# Designing a minibinder for a DUF3850 protein

The target is a DUF3850 domain-containing protein from Planctomycetota.

Target sequence: MTYEEIFEYVDAEPFRPFRIQMVSGRTFDIRHPENIRVGEHAVVVFEYQSDNDRVFERFKMLGLSLIETIEHIDSPMAQN

Starting binder: NNLLEARGEIENPKDERELDLMIEELEDVIFDSMRKLLPKGITRMRVIALARVMRTGKRYDLELFYDKGRITRKLVEIPN

Predicted starting complex, target first:
């Protein structure tokens, strides 16, 4: 997918939770806009562990070319 | 004290060129993060990441260290 296509999901007002599906079949659910950062070549998905009192933050950096689809997940009626 | 540490994975650069591009974008994420963290008293950030290049199967340990407006990069191939 392109940067612009993904950024529309991240920057939406109001924000709606969405799912990133990789070409591998793995998925990442983004429920808050602060949990993802979109760049020209990749996205970074931030995984929080606890309060930010010096606890390690974890992340996954995913190449844009490996993202197959993105879909909203805030509605149960959106499923087949 | 004034140091934030984060750990993650870079998935899945096709080759070292794509790895370099994804690392540059991760550096941008660090700069963006530090703009928010400096007012909170965090002045340094260390990011550790494992990367596996698809074309060759080579694995790399990456360390990015932010201090005083600069990021130093250390990228080391890991023996399999």

Every structure here is predicted, and every binding outcome is inferred from those models rather than measured.

## The binder's first helix and first strand

Q: The L21T/L26M variant binds better than the starting design, our first template. Agree or disagree?

A: Disagree; it is predicted to bind worse. In the binder's helix, Thr21 keeps leucine's contact with target His41, while Met26 retains target Phe59 and Met61 and adds Val44. These contacts don't explain the decline.

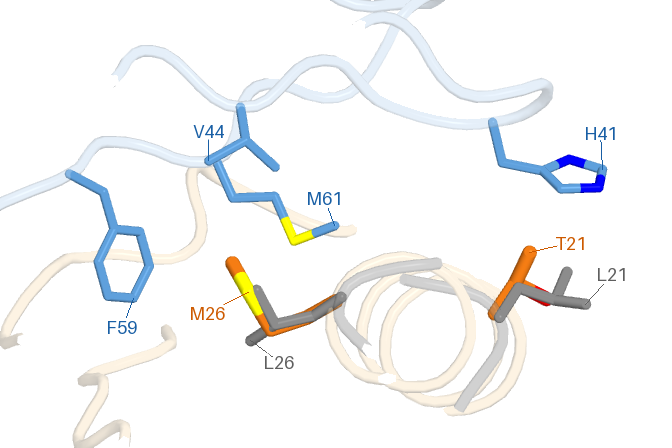
L21T/L26M by target His41, Val44, Phe59 and Met61, with old side chains gray, new ones orange and target residues blue. Here and below, any dashes link polar atoms that lie close in one sampled model; only those that persist from model to model count as bonds in the text.

Q: Does L26S make the binder less sticky toward the target?

A: Yes, far less sticky in the prediction. Binder Leu26 rests against target Phe59 and Met61, but with serine no reliable bound arrangement emerges. A small polar group probably cannot cover this oily patch.

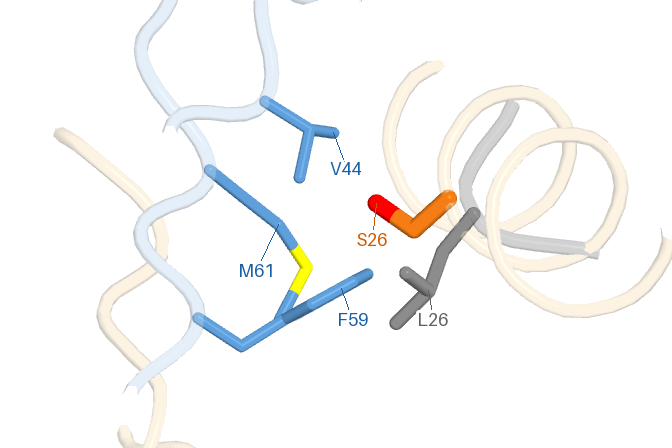
L26S with target Val44, Phe59 and Met61.

Q: If we introduce L26I, should we expect improvement?

A: No, expect a steep decline. Binder Ile26 keeps target Met61 but loses Phe59. Binder Ala6 also leaves target Glu57, and binder Glu25 loses its hydrogen bond to the target's Ala42 backbone. Isoleucine matches leucine in size, so branching nearer the backbone may be the trouble.

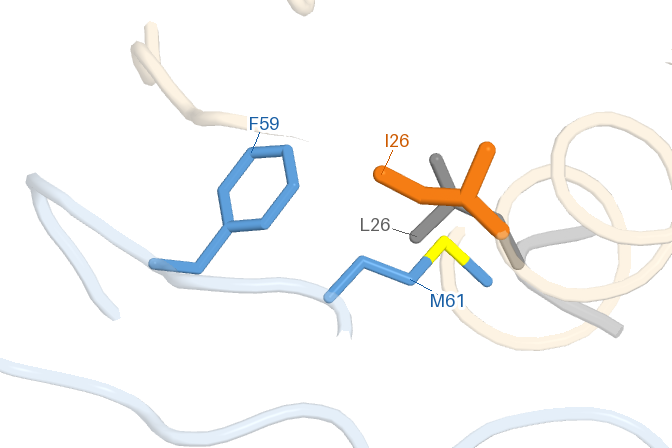
L26I with target Phe59 and Met61.

Q: Is the E5Y/L26F variant an improvement over the template?

A: No, it is a predicted step backward. Binder Phe26 adds target Val44 and Phe56 to leucine's partners, while strand position 5 only grazes the target with either residue. The ring may fit awkwardly, though either replacement could be responsible.

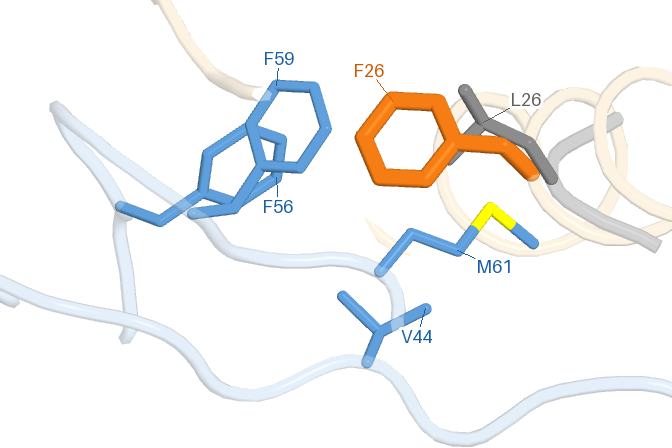
L26F with target Val44, Phe56, Phe59 and Met61.

Q: Where does A6E/D32M land relative to the template?

A: Far below it, as computed. On the binder's strand, Glu6 touches target Glu57 as alanine does, bringing like charges together. On its helix, Met32 gives up aspartate's salt bridge to target Arg37. Either could hurt, and binder Glu25 also loses hydrogen bonds to target His41 and Ala42.

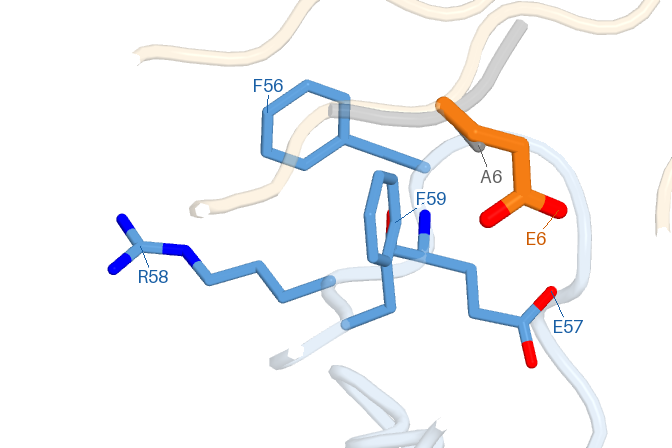
A6E beside target Phe56 through Phe59.

Q: Is complex formation favored or disfavored by N2Y/E11S?

A: Neither; predicted binding is about the same. Binder position 2 makes no lasting contact. On the strand, Ser11 loses glutamate's salt bridge to target Arg26 and backbone bond to Gly63, but stays paired with target Met61 and touches Leu62. Binder Glu9 takes over the salt bridge, perhaps compensating.

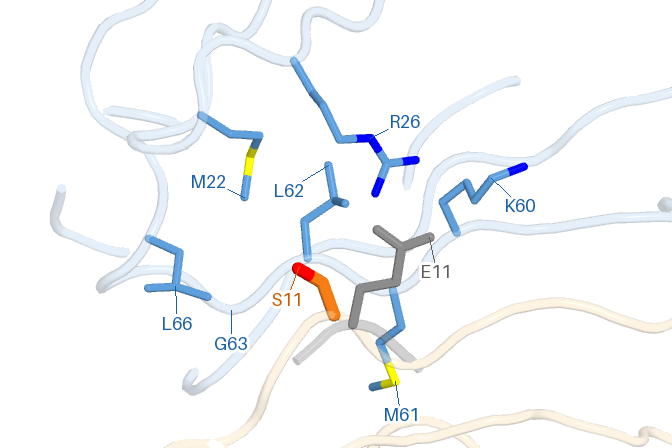
E11S near target Arg26, Met61, Leu62 and Gly63.

Q: M22L/K36L makes a better binder than the template. Agree or disagree?

A: Disagree; modelled binding is far worse. In the binder's helix, Leu22 keeps target Met61 but trades Ala42 for His41, and binder Glu25 loses its bond to Ala42. Position 36 has no stable contact either way, which points toward the loss of methionine's flexible reach without proving it.

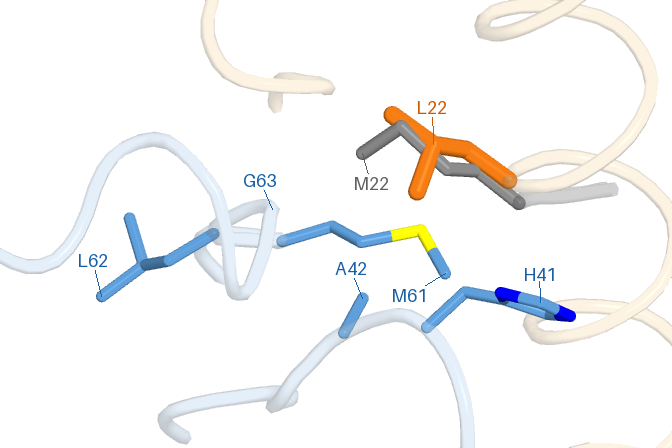
M22L near target His41, Ala42 and Met61.

## The binder's N-terminal stretch and the middle of its helix

Q: With N1F/L3N, does the binder become less sticky?

A: No, it is predicted to be about equally sticky. Neither binder position, in the opening loop or at the start of the strand, engages the target steadily before or after, which probably explains the tolerance.

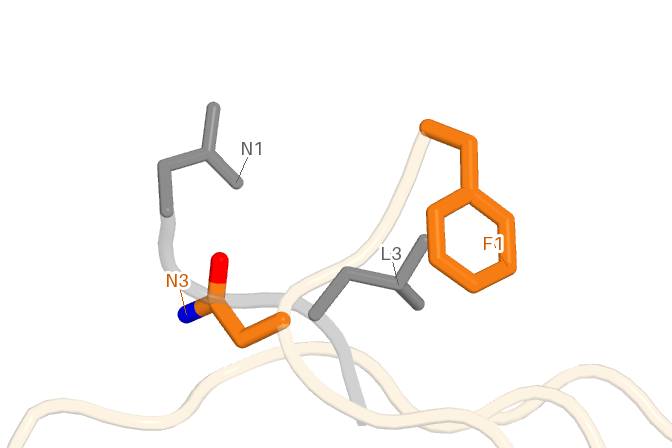
N1F/L3N, with the old binder laid onto the new pose and no target residue near enough to draw.

Q: Should we expect E18R/E25K to improve the binder?

A: No, expect a large decline, with no dependable model of the complex. In the template's helix, Glu18 only brushes target Ser65, whereas Glu25 hydrogen-bonds to the backbone of target loop residues Glu40, His41 and Ala42. A carboxylate can accept bonds from backbone NH groups and lysine's side chain cannot, making E25K the likelier cause.

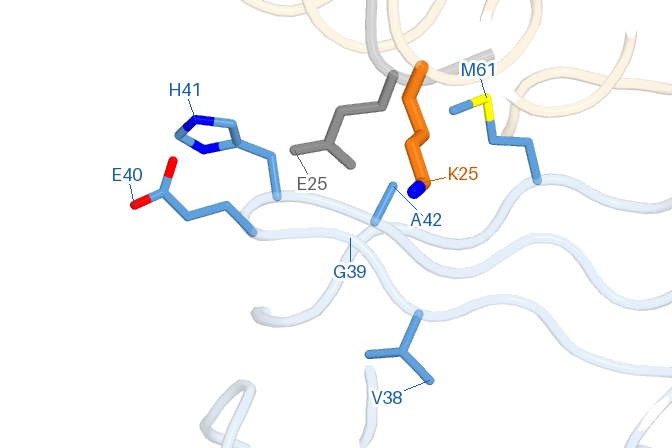
E25K beside target Gly39, Glu40, His41 and Ala42.

Q: Does L4W/V29M improve on the template?

A: No, it is computed to be on par. Binder Trp4 lies against target Val55, which leucine merely skims, and bonds to the Phe56 backbone. Binder Met29 keeps target Arg37 and Phe46 and adds Val44 and Phe56. The broader contact brings no clear benefit, and neither replacement is kept.

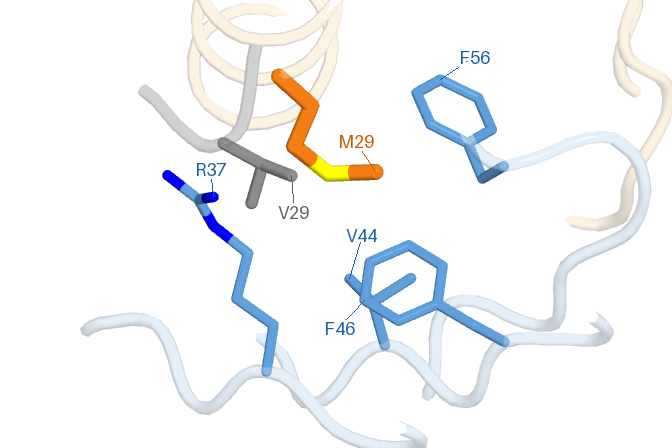
V29M with target Arg37, Val44, Phe46 and Phe56.

Q: Where does the V29N variant land?

A: Far below the template in predicted binding. Binder Asn29 gains a hydrogen bond to target Arg37 but loses valine's contact with Phe46. Since valine and methionine both reach that ring, nonpolar packing seems to matter more at this helix position.

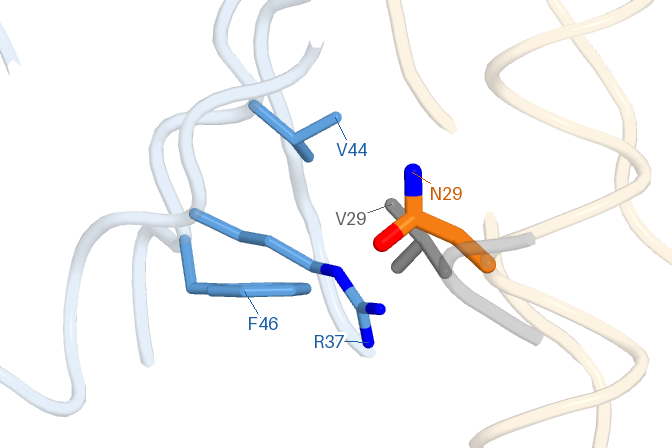
V29N with target Arg37, Val44 and Phe46.

Q: Does N1D/G8W favor or disfavor complex formation?

A: It is strongly disfavored in the prediction, which yields no trustworthy placement. Binder position 1 has no steady partner in the template. Binder Gly8 sits near target Phe59, between residues that pair with the target's strand, so a bulky tryptophan there plausibly pries the strands apart.

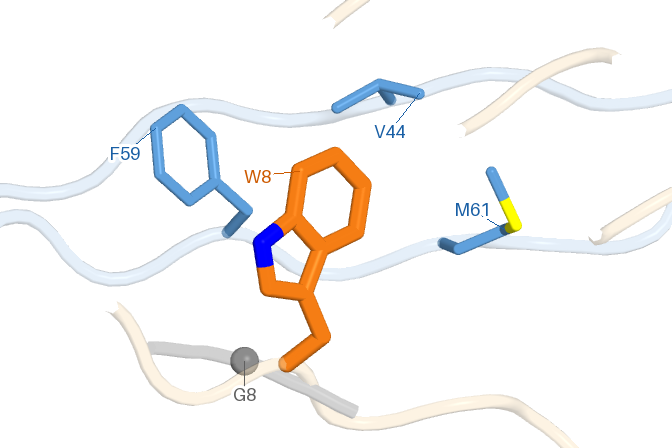
G8W with target Val44, Phe59 and Met61.

Q: The L4Y/E11L variant outperforms the template. Agree or disagree?

A: Agree; it is predicted to bind better and becomes the template. Binder Tyr4 turns a glancing contact into packing and hydrogen bonds with target Val55 and Phe56, bonding to their backbone. Binder Leu11 gives up the salt bridge to target Arg26 and the bond to Gly63, but meets nonpolar Phe28 and Leu62. Binder Lys36 and Lys40 also reach target Val55 and Asp53, respectively. The credit cannot be divided between the replacements.

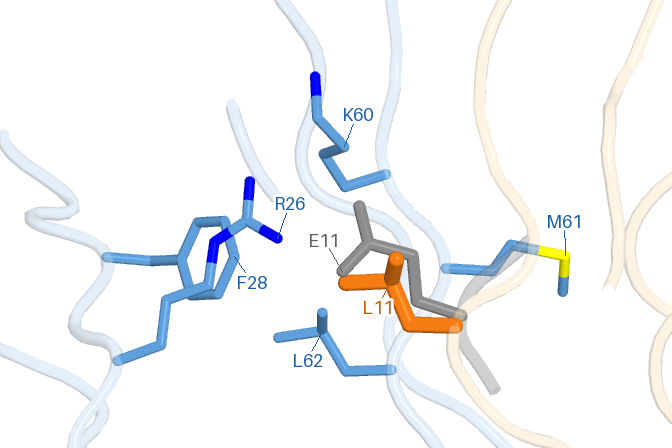
E11L near target Arg26, Phe28, Met61 and Leu62.

## Along the binder's helix and the loop before it

Q: Does L26V leave the binder less sticky than this new template?

A: Yes, much less sticky, as modelled. Binder Val26 still touches target Phe59 and Met61, but neighboring Glu25 loses its bonds to the target's His41 and Ala42 backbone. The shorter side chain, branched like isoleucine, may shift how the helix sits.

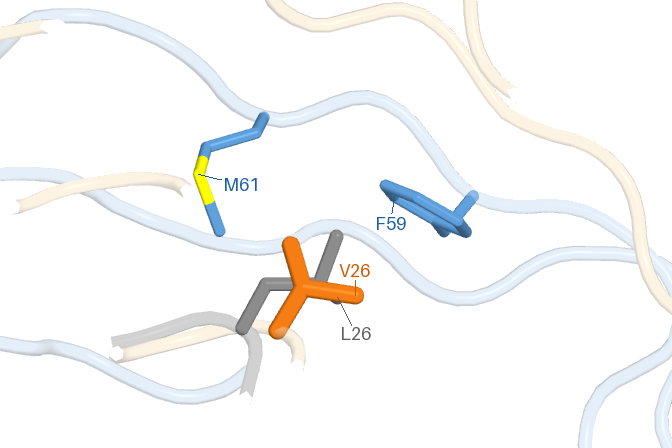
L26V with target Phe59 and Met61.

Q: If we introduce D28R/K40R, should binding improve?

A: No, expect no meaningful change, so the template stays. Binder position 28 remains at the fringe of target Arg37, and binder Arg40 loses lysine's bond to the target's Asp53 backbone. Binder Glu25 also lets go of target Ala42, suggesting that this bond alone is dispensable.

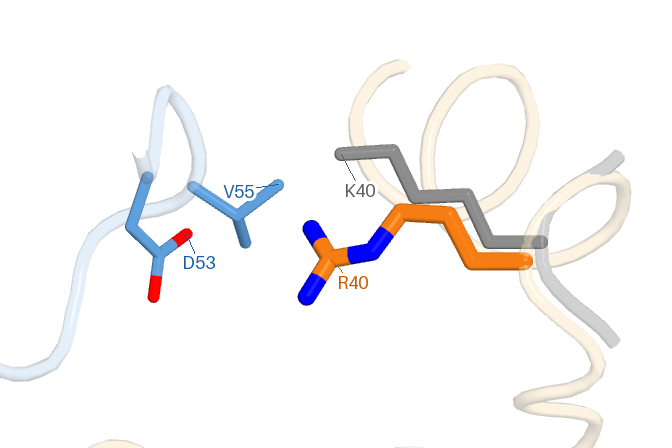
K40R with target Asp53 and Val55.

Q: Is D32E/S33A an improvement over the template?

A: Yes, a predicted improvement, and both replacements carry forward. Binder Glu32 preserves the salt bridge to target Arg37, while binder Ala33 settles against target Val55, which serine hardly reaches. Both new residues also favor helices more than the old ones, which may contribute.

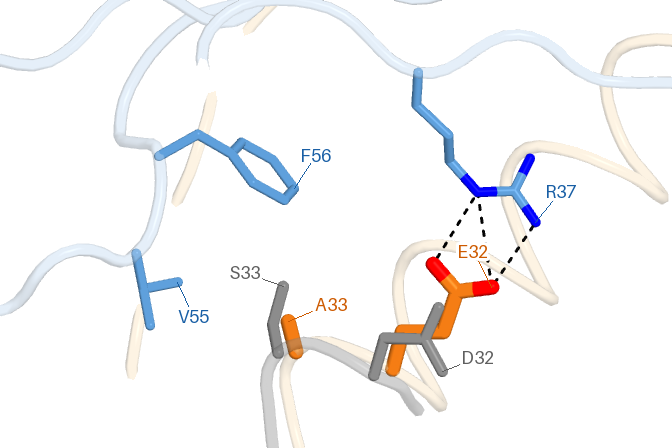
D32E/S33A with target Arg37, Val55 and Phe56.

Q: Where does P13G land relative to the updated template?

A: Above it in predicted binding, and it is kept. In the binder's loop, proline has no lasting contact and glycine only brushes target Ser65 and Leu66. Elsewhere, binder Tyr4, Leu11 and Glu18 gain hydrogen bonds to target Ser50, Gly63 and His41, respectively, though Leu11 leaves target Phe28 and Leu62. A more flexible loop may let strand and helix resettle.

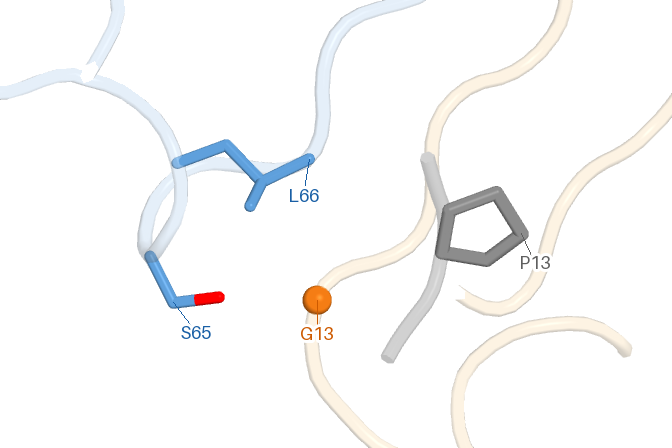
P13G with target Ser65 and Leu66.

## The whole interface

The best design carries L4Y/E11L/P13G/D32E/S33A. It is predicted to bind far better than the start, with a confidently modelled interface.

Final binder: NNLYEARGEILNGKDERELDLMIEELEDVIFEAMRKLLPKGITRMRVIALARVMRTGKRYDLELFYDKGRITRKLVEIPN

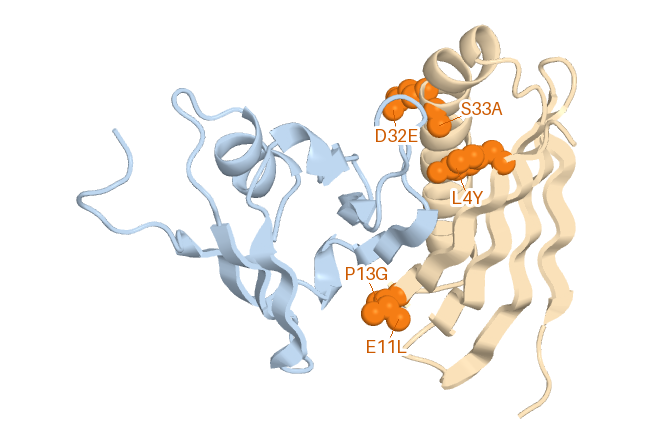
The final complex, with the target pale blue, the binder pale orange and side chains that differ from the start as orange spheres.

The predictions favor a binder strand whose positions 7, 9 and 11 pair with the target backbone from Glu57 to Gly63. Around it, they favor glycine at binder positions 8 and 13, and Tyr4, introduced together with Leu11, against target Val55 and Phe56.

On the binder's helix, they favor Leu26 on target Phe59 and Met61, Met22 by target Ala42, and a nonpolar residue at 29 on target Phe46. Binder Glu25 holds the backbone of the target's loop, and an acid at 32 meets target Arg37, best as Glu32 alongside Ala33.

They argue against replacing binder Leu26 or putting asparagine at 29. With less certainty, since these came paired with other replacements, they also discourage bulk at 8, lysine at 25, leucine at 22, an acid at 6 and losing the acid at 32.